A nanobody against an Hpt domain, one mutant at a time

The target was an Hpt domain-containing protein from an unclassified member of the Flavobacteriaceae, and the sequence used may be just one domain of it.

Target sequence: MDTPNLNYIKELSDGDKKFEEKLLSVLKKEFPLELNSFLNNYQKKDYKKSAEDVHKLKHKISILGLVNGYRVATDFENELKLESDSLYESFMQIINQIKLFLKINPL

Starting nanobody: QVQLQESGGGLVQAGGSLRLSCVASGRTYGLLRMVWFRQAPGKERKFVAAIVLGLTKYAESVKGRFTISRDNAKNTVHLQMNSLKPEDTAVYYCHSNDFLRGANYWGKGTQVTVSS

The predicted pose of the binder on its target:
Amino acid sequence: MDTPNLNYIKELSDGDKKFEEKLLSVLKKEFPLELNSFLNNYQKKDYKKSAEDVHKLKHKISILGLVNGYRVATDFENELKLESDSLYESFMQIINQIKLFLKINPL
Amino acid sequence: QVQLQESGGGLVQAGGSLRLSCVASGRTYGLLRMVWFRQAPGKERKFVAAIVLGLTKYAESVKGRFTISRDNAKNTVHLQMNSLKPEDTAVYYCHSNDFLRGANYWGKGTQVTVSS
Repeated sequence: MDTPNLNYIKELSDGDKKFEEKLLSVLKKEFPLELNSFLNNYQKKDYKKSAEDVHKLKHKISILGLVNGYRVATDFENELKLESDSLYESFMQIINQIKLFLKINPL
Repeated sequence: QVQLQESGGGLVQAGGSLRLSCVASGRTYGLLRMVWFRQAPGKERKFVAAIVLGLTKYAESVKGRFTISRDNAKNTVHLQMNSLKPEDTAVYYCHSNDFLRGANYWGKGTQVTVSS
């Protein structure tokens, strides 16, 4: 099962706990801003800008170890560039998992 | 597949500066961590600097002298090397890993030689 975790963040940090904490802090700061941007652009049906937002969000999805989630986000980004959105609900399920994970794991 | 190509090495006198570049080509999406390593003759490859989501990390020996930066539009990472010392002499390698594929990518390296 594809579940958010800190394993990749720990790998990227190479044992440096301070760097790990800074990286998690960046995620907690940027993810809500990028999500809000996506929701605003999607509500306006600006699929091109929505795809740009998904592009940023999928890097956060990846760094939280969501391998399948990253694939879904990539496919959704590509759909949006072609003005299709069939993967929206699948994408938002991934987003909601991350929202919960970041809320439970404070700095 | 991803290919990494370093450039900007050369011969410089102590106290001088060089700017290294690493261009990523191929399927470069998902390369979240970009790293510079260096290898002096007869020594193991050693960490120099990394950049992940704009966050930077440096080996203690280069802090304050080297600056790593990334230009995502050009898929390029740079290493600005100031106040160079003879002990900075090494082949400098660009490295990244593909989280999705579990693959590690290395450039072929660029020689930096600092003369006293």

The site was mostly helical. It included the target's hydrophobic Leu12, Phe19, Leu23, Val26 and Ile63, the tyrosines Tyr8 and Tyr70, and a loop carrying Asp14 and Asp16. Residues are numbered sequentially along each chain, without an antibody numbering scheme. Every structure and every effect on binding here was a computer prediction, and none was measured. Each mutant was built on the running best and compared with it, beginning with the starting nanobody.

The first mutant was L55N+L100V. The binder's Leu55, in CDR2, lay against the target's Phe19, Lys22, Leu23 and Val26, while Leu100, in CDR3, rested on target Tyr70. Predicted affinity fell sharply, and the complex could not be modelled with confidence. A polar amide would plausibly suit Leu55's greasy patch poorly, though the pair did not separate the two mutations.

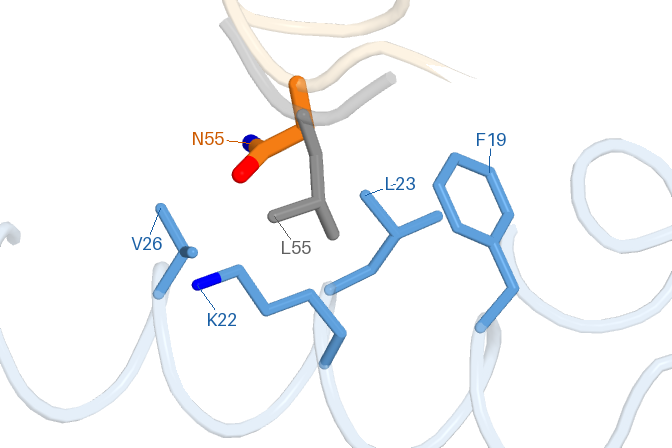
L55N is shown beside target Phe19, Lys22, Leu23 and Val26, with the old side chain gray, the new one orange and target residues blue. Only one of the repeated predictions is pictured each time, with dashes for its possible hydrogen bonds; some don't hold up in repeat predictions, and the text doesn't count them.

G102R changed a CDR3 glycine that had no steady contact with the target. The mutant outperformed the start in silico and became the running best. The arginine made no steady contact either, so the contacts left this gain unexplained.

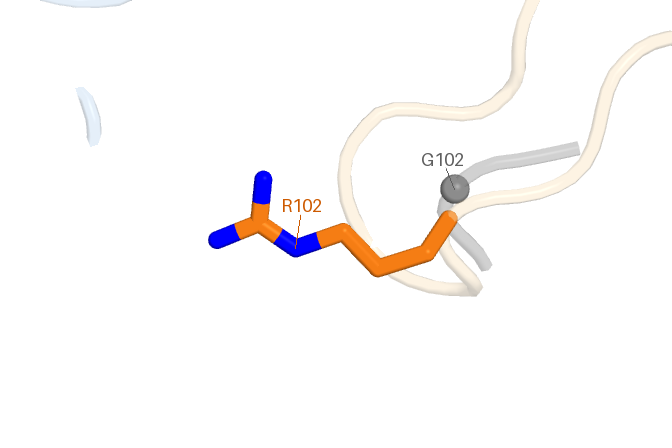
G102R is shown, with no target residue near enough to draw.

Next came R33K in CDR1, where the arginine hydrogen-bonded to the backbone of target Glu11 and Leu12 and leaned on Leu12. Predicted affinity held level, and Arg33 stayed. Lysine kept the Leu12 contacts and traded the Glu11 bond for a salt bridge to target Asp14, suggesting that either long, positive side chain could serve.

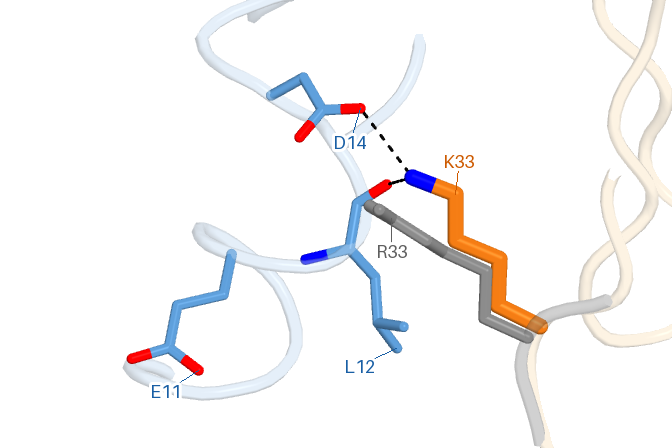
R33K is shown with target Glu11, Leu12 and Asp14.

N97S altered a CDR3 asparagine that only grazed the target's Tyr8 and Glu11. The mutant performed about the same in silico and was set aside. Serine still brushed Tyr8, and although binder Leu32 lost contact with target Ser62, exchanging these small polar residues seemed to matter little.

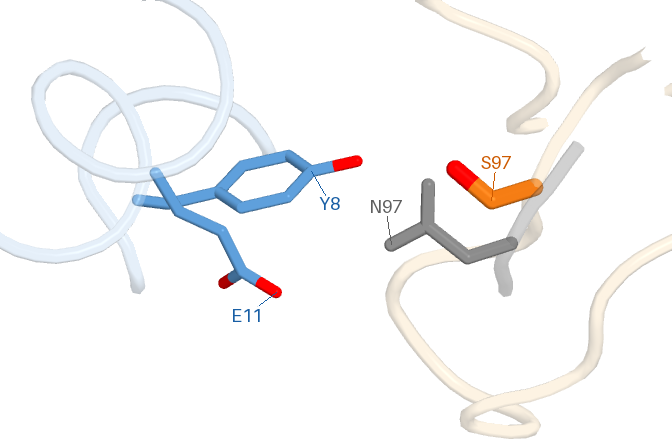
N97S is shown with target Tyr8 and Glu11.

In CDR2, G54H replaced a glycine with no lasting hold on the target. Predicted affinity rose, and the mutation was kept. Histidine lay against target Val26 and hydrogen-bonded to Glu30. These additions apparently outweighed the loss of binder Leu32's contact with target Tyr8 and binder Arg33's bond to the target's Leu12 backbone.

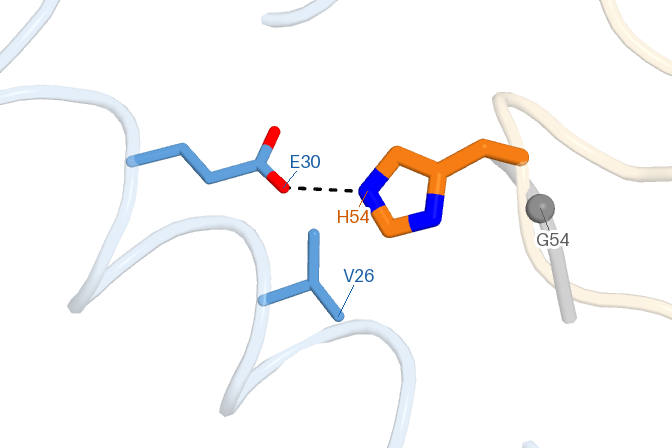
G54H is shown with target Val26 and Glu30.

R33Y+L55N followed. In this model, binder Arg33 touched target Leu12 and formed a salt bridge with Asp14, while binder Leu55 covered the patch around target Phe19. The mutant underperformed badly in silico, with no reliable binding arrangement. Both mutants carrying L55N had now collapsed, which cast suspicion on the asparagine, although losing Arg33's charge may also have hurt.

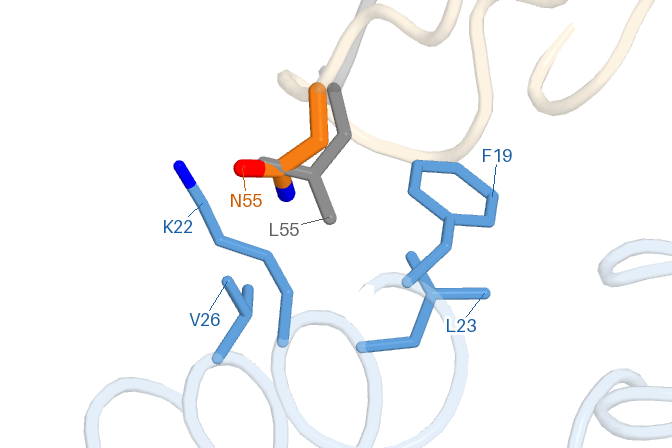
L55N is shown with target Phe19, Lys22, Leu23 and Val26.

Then came Y29D+L32I+K57R. In CDR1, Tyr29 rested on target Tyr70 and Leu32 on target His59 and Ile63; in CDR2, Lys57 touched target Phe19 and paired with Asp16. The trio outperformed the running best in silico and replaced it. Asp29 formed a salt bridge with target Lys58 and hydrogen-bonded to Tyr70 through both backbone and side chain. Ile32 kept the leucine's partners, and Arg57 stayed on target Phe19 but bridged to Asp14. The new polar links offered a plausible reason, but no single mutation could be credited.

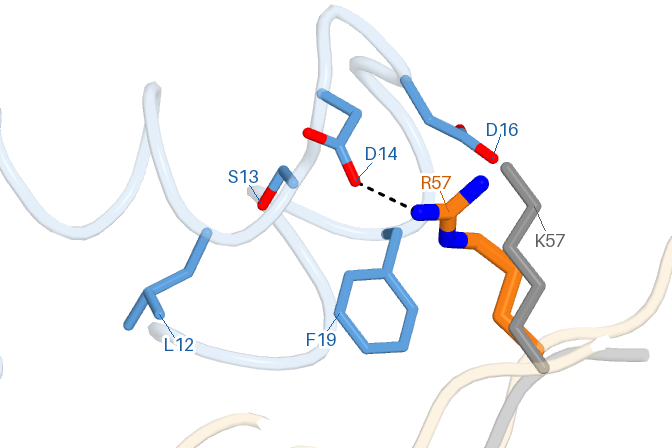
K57R is shown with target Leu12, Ser13, Asp14, Asp16 and Phe19.

V52L lengthened a CDR2 valine nestled among the target's Leu12, Phe19 and Leu23. Predicted affinity fell, so valine remained. Leucine reached the same residues, leaving no lost contact to blame; perhaps the space simply suited a compact side chain.

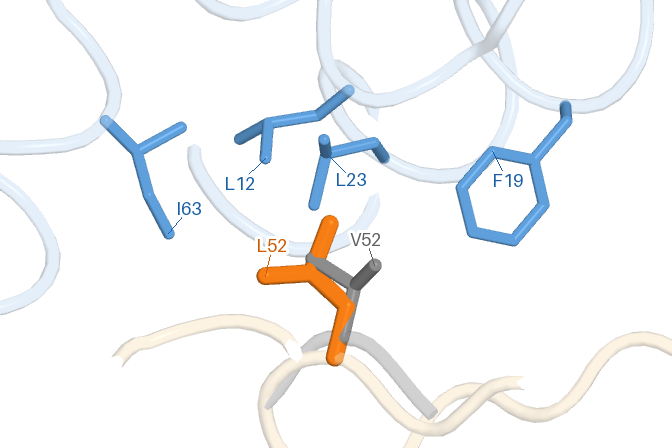
V52L is shown with target Leu12, Phe19, Leu23 and Ile63.

With L100T, the change was to the CDR3 leucine lying on target Tyr70. The computed result was essentially a tie, and the running best stood. Threonine had no steady contact at all, implying that the leucine's contribution had been modest.

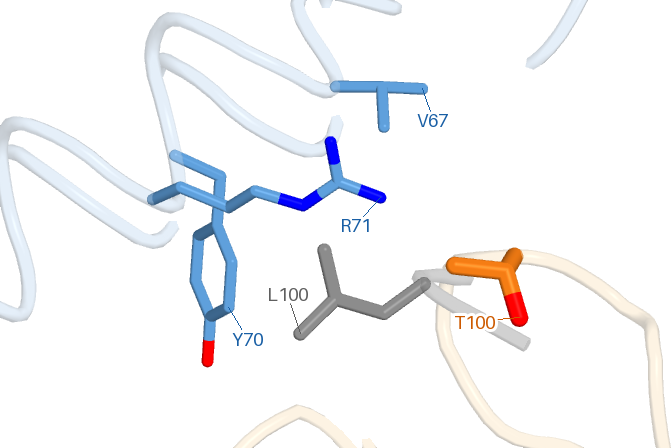
L100T is shown with target Val67, Tyr70 and Arg71.

L53T exchanged the CDR2 leucine that sat against target Ile63. This mutant underperformed in silico and was dropped. Threonine only skimmed the target's Leu23 and Ile63, and was probably too short and polar to cover them well.

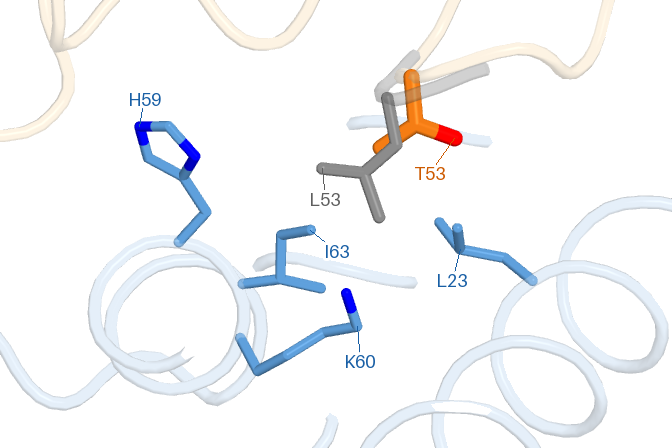
L53T is shown with target Leu23, His59, Lys60 and Ile63.

T56G+L100V paired a change to CDR2's Thr56, which just brushed target Phe19, with another to the binder leucine on target Tyr70. Predicted affinity rose, and both were carried forward. Gly56 and Val100 preserved those contacts, while binder Ile32 gained target Leu12 and binder Leu53 gained target Leu23. Glycine's flexibility may have let CDR2 settle, though neither mutation was tested alone. Valine was evidently tolerable at position 100, which pointed further to L55N in the first mutant.

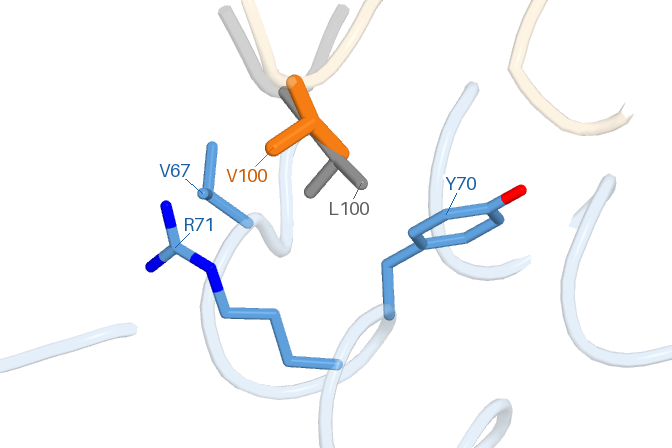
L100V is shown with target Val67, Tyr70 and Arg71.

The next mutant was I32L+H54S+D98S. Binder Ile32 contacted the target's Tyr8, Leu12, His59 and Ile63, binder His54 lay on target Val26, and CDR3's Asp98 had no steady partner. The combination underperformed in silico and was discarded. Leu32 swapped target Leu12 for Ser62, Ser54 only grazed target Val26 and Glu30, and Ser98 stayed out of contact. Binder Gly30 gained a backbone hydrogen bond to target Tyr70, but binder Phe99 lost that tyrosine and Leu66. Giving up the histidine was one likely cost, given its earlier benefit.

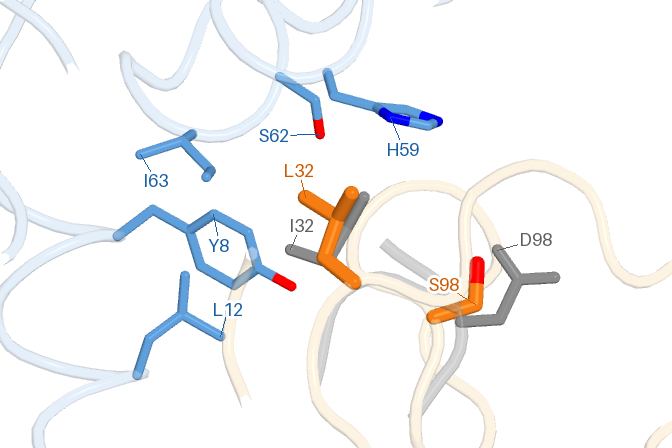
I32L and D98S are shown with target Tyr8, Leu12, His59, Ser62 and Ile63.

D29Y+L53K+R57T involved binder Asp29, linked to target Lys58 and Tyr70; Leu53, against target Leu23 and Ile63; and Arg57, against target Asp14, Asp16 and Phe19. Predicted affinity plunged, and no trustworthy placement emerged. The mutant removed salt-bridging residues and put a charge on a hydrophobic surface, any of which could have contributed.

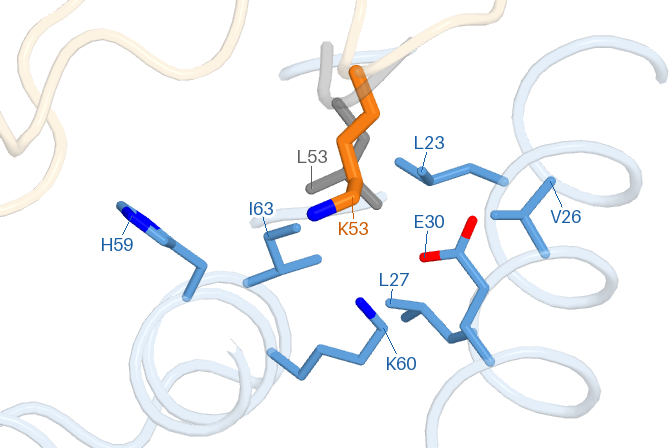
L53K is shown with target Leu23, Val26, Glu30, Lys60 and Ile63.

N97E returned to the CDR3 asparagine at the fringe of target Glu11. It outperformed the running best in silico and took over. The glutamate sat close to Glu11, where like charges should repel, so its own contacts did not explain the gain. Binder Arg102 did form a salt bridge with Glu11 in this design, hinting at an indirect effect.

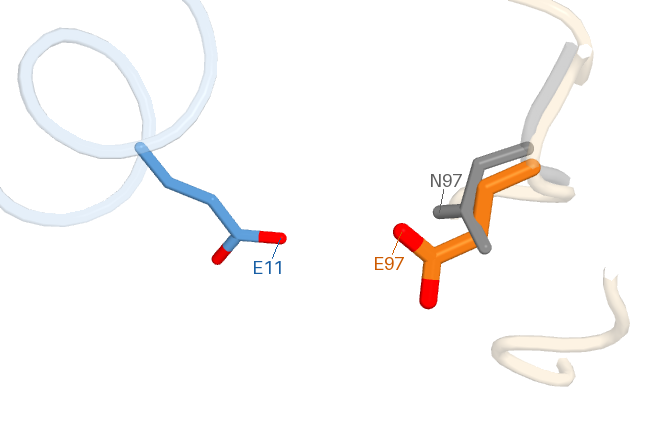
N97E is shown with target Glu11.

V52F+R57Y put two aromatic rings into CDR2. Val52 had touched the target's Leu12, Phe19, Leu23 and Ile63, and Arg57 had touched Phe19 and Asp16 while bridging to Asp14. The pair underperformed by a wide margin in silico. Phe52 exchanged target Phe19 for Tyr8, and Tyr57 retained only Phe19. Binder Asp29 lost a hydrogen bond to target Tyr70, and binder Ile32 lost target Tyr8 and Ile63. Crowding and the missing salt bridge were both plausible causes.

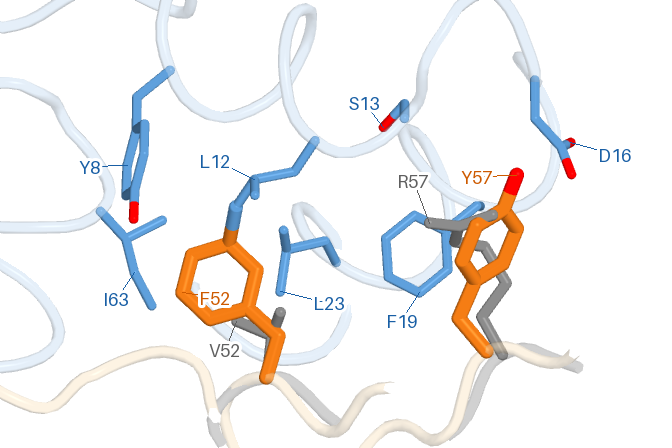
V52F and R57Y are shown with target Tyr8, Leu12, Asp16, Phe19, Leu23 and Ile63.

F99S replaced the CDR3 ring that spread across the target's Tyr8, Ser62, Gly65, Leu66, Val67 and Tyr70. Predicted affinity fell, and phenylalanine stayed. Serine reached only Tyr8, with a hydrogen bond, and binder Arg102 lost its bridge to target Glu11. That new bond apparently could not replace a broad buried surface.

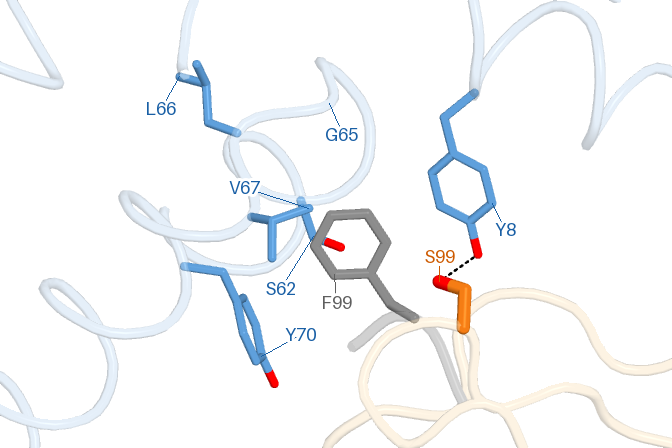
F99S is shown with target Tyr8, Ser62, Gly65, Leu66, Val67 and Tyr70.

F99L put leucine in place of the same wide-reaching ring. Here the fall in predicted affinity was steep. Leucine held the target's Tyr8, Ser62 and Val67 but missed the rest, while binder Ile32 traded target Tyr8 for His59. Hydrophobicity alone seemed insufficient, though the contacts did not explain why leucine fared worse than serine.

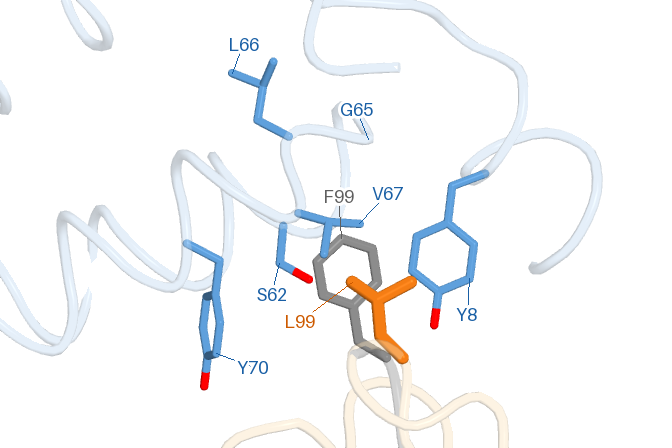
F99L is shown with target Tyr8, Ser62, Gly65, Leu66, Val67 and Tyr70.

I32S shortened the CDR1 isoleucine then lying against target Tyr8, Ser62 and Ile63. The mutant underperformed in silico and was not kept. Serine touched and hydrogen-bonded to Tyr8 but lost the others, probably leaving nonpolar surface uncovered.

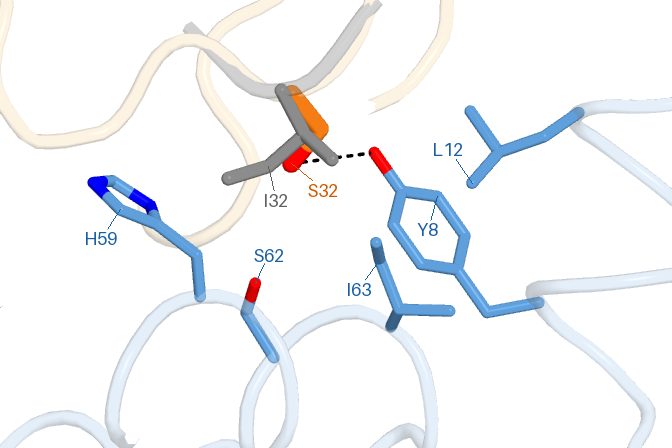
I32S is shown with target Tyr8, Leu12, His59, Ser62 and Ile63.

The overall best was therefore the design reached with N97E, carrying Y29D+L32I+G54H+T56G+K57R+N97E+L100V+G102R. It far outperformed the start in silico, and its interface was predicted with confidence.

Final nanobody: QVQLQESGGGLVQAGGSLRLSCVASGRTDGLIRMVWFRQAPGKERKFVAAIVLHLGRYAESVKGRFTISRDNAKNTVHLQMNSLKPEDTAVYYCHSEDFVRRANYWGKGTQVTVSS

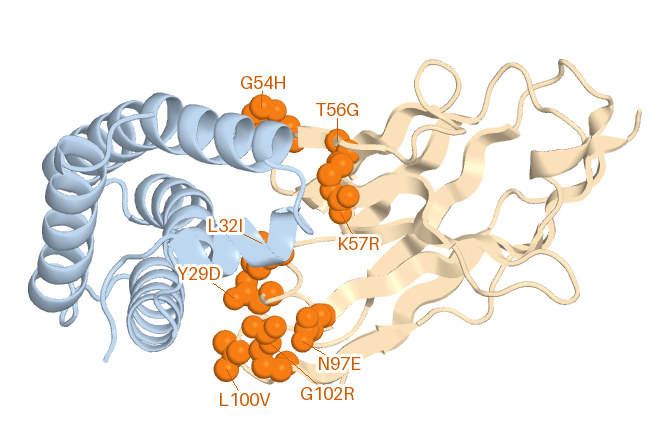
The final complex is shown with the target pale blue, the binder pale orange and the side chains that differ from the start as orange spheres.

For this target, the predictions favored a hydrophobic centre with closely fitting side chains. On the binder, that meant compact valine at 52 and leucines at 53 and 55 over the surface around target Phe19 and Leu23, isoleucine at 32 against target Ile63, and phenylalanine at 99 spanning target Tyr8 to Tyr70.

Around that centre, they favored histidine at binder position 54 beside target Val26 and Glu30, positive side chains at 33 and 57 near target Asp14, and aspartate at 29 facing target Lys58, although positions 29 and 57 were only tested in combinations. Binder Glu97 and Arg102 helped for less clear reasons, and position 100 was forgiving. The changes to avoid, by these predictions, were extra bulk at 52, polar residues at 32, 53 or 55, and loss of the ring at 99.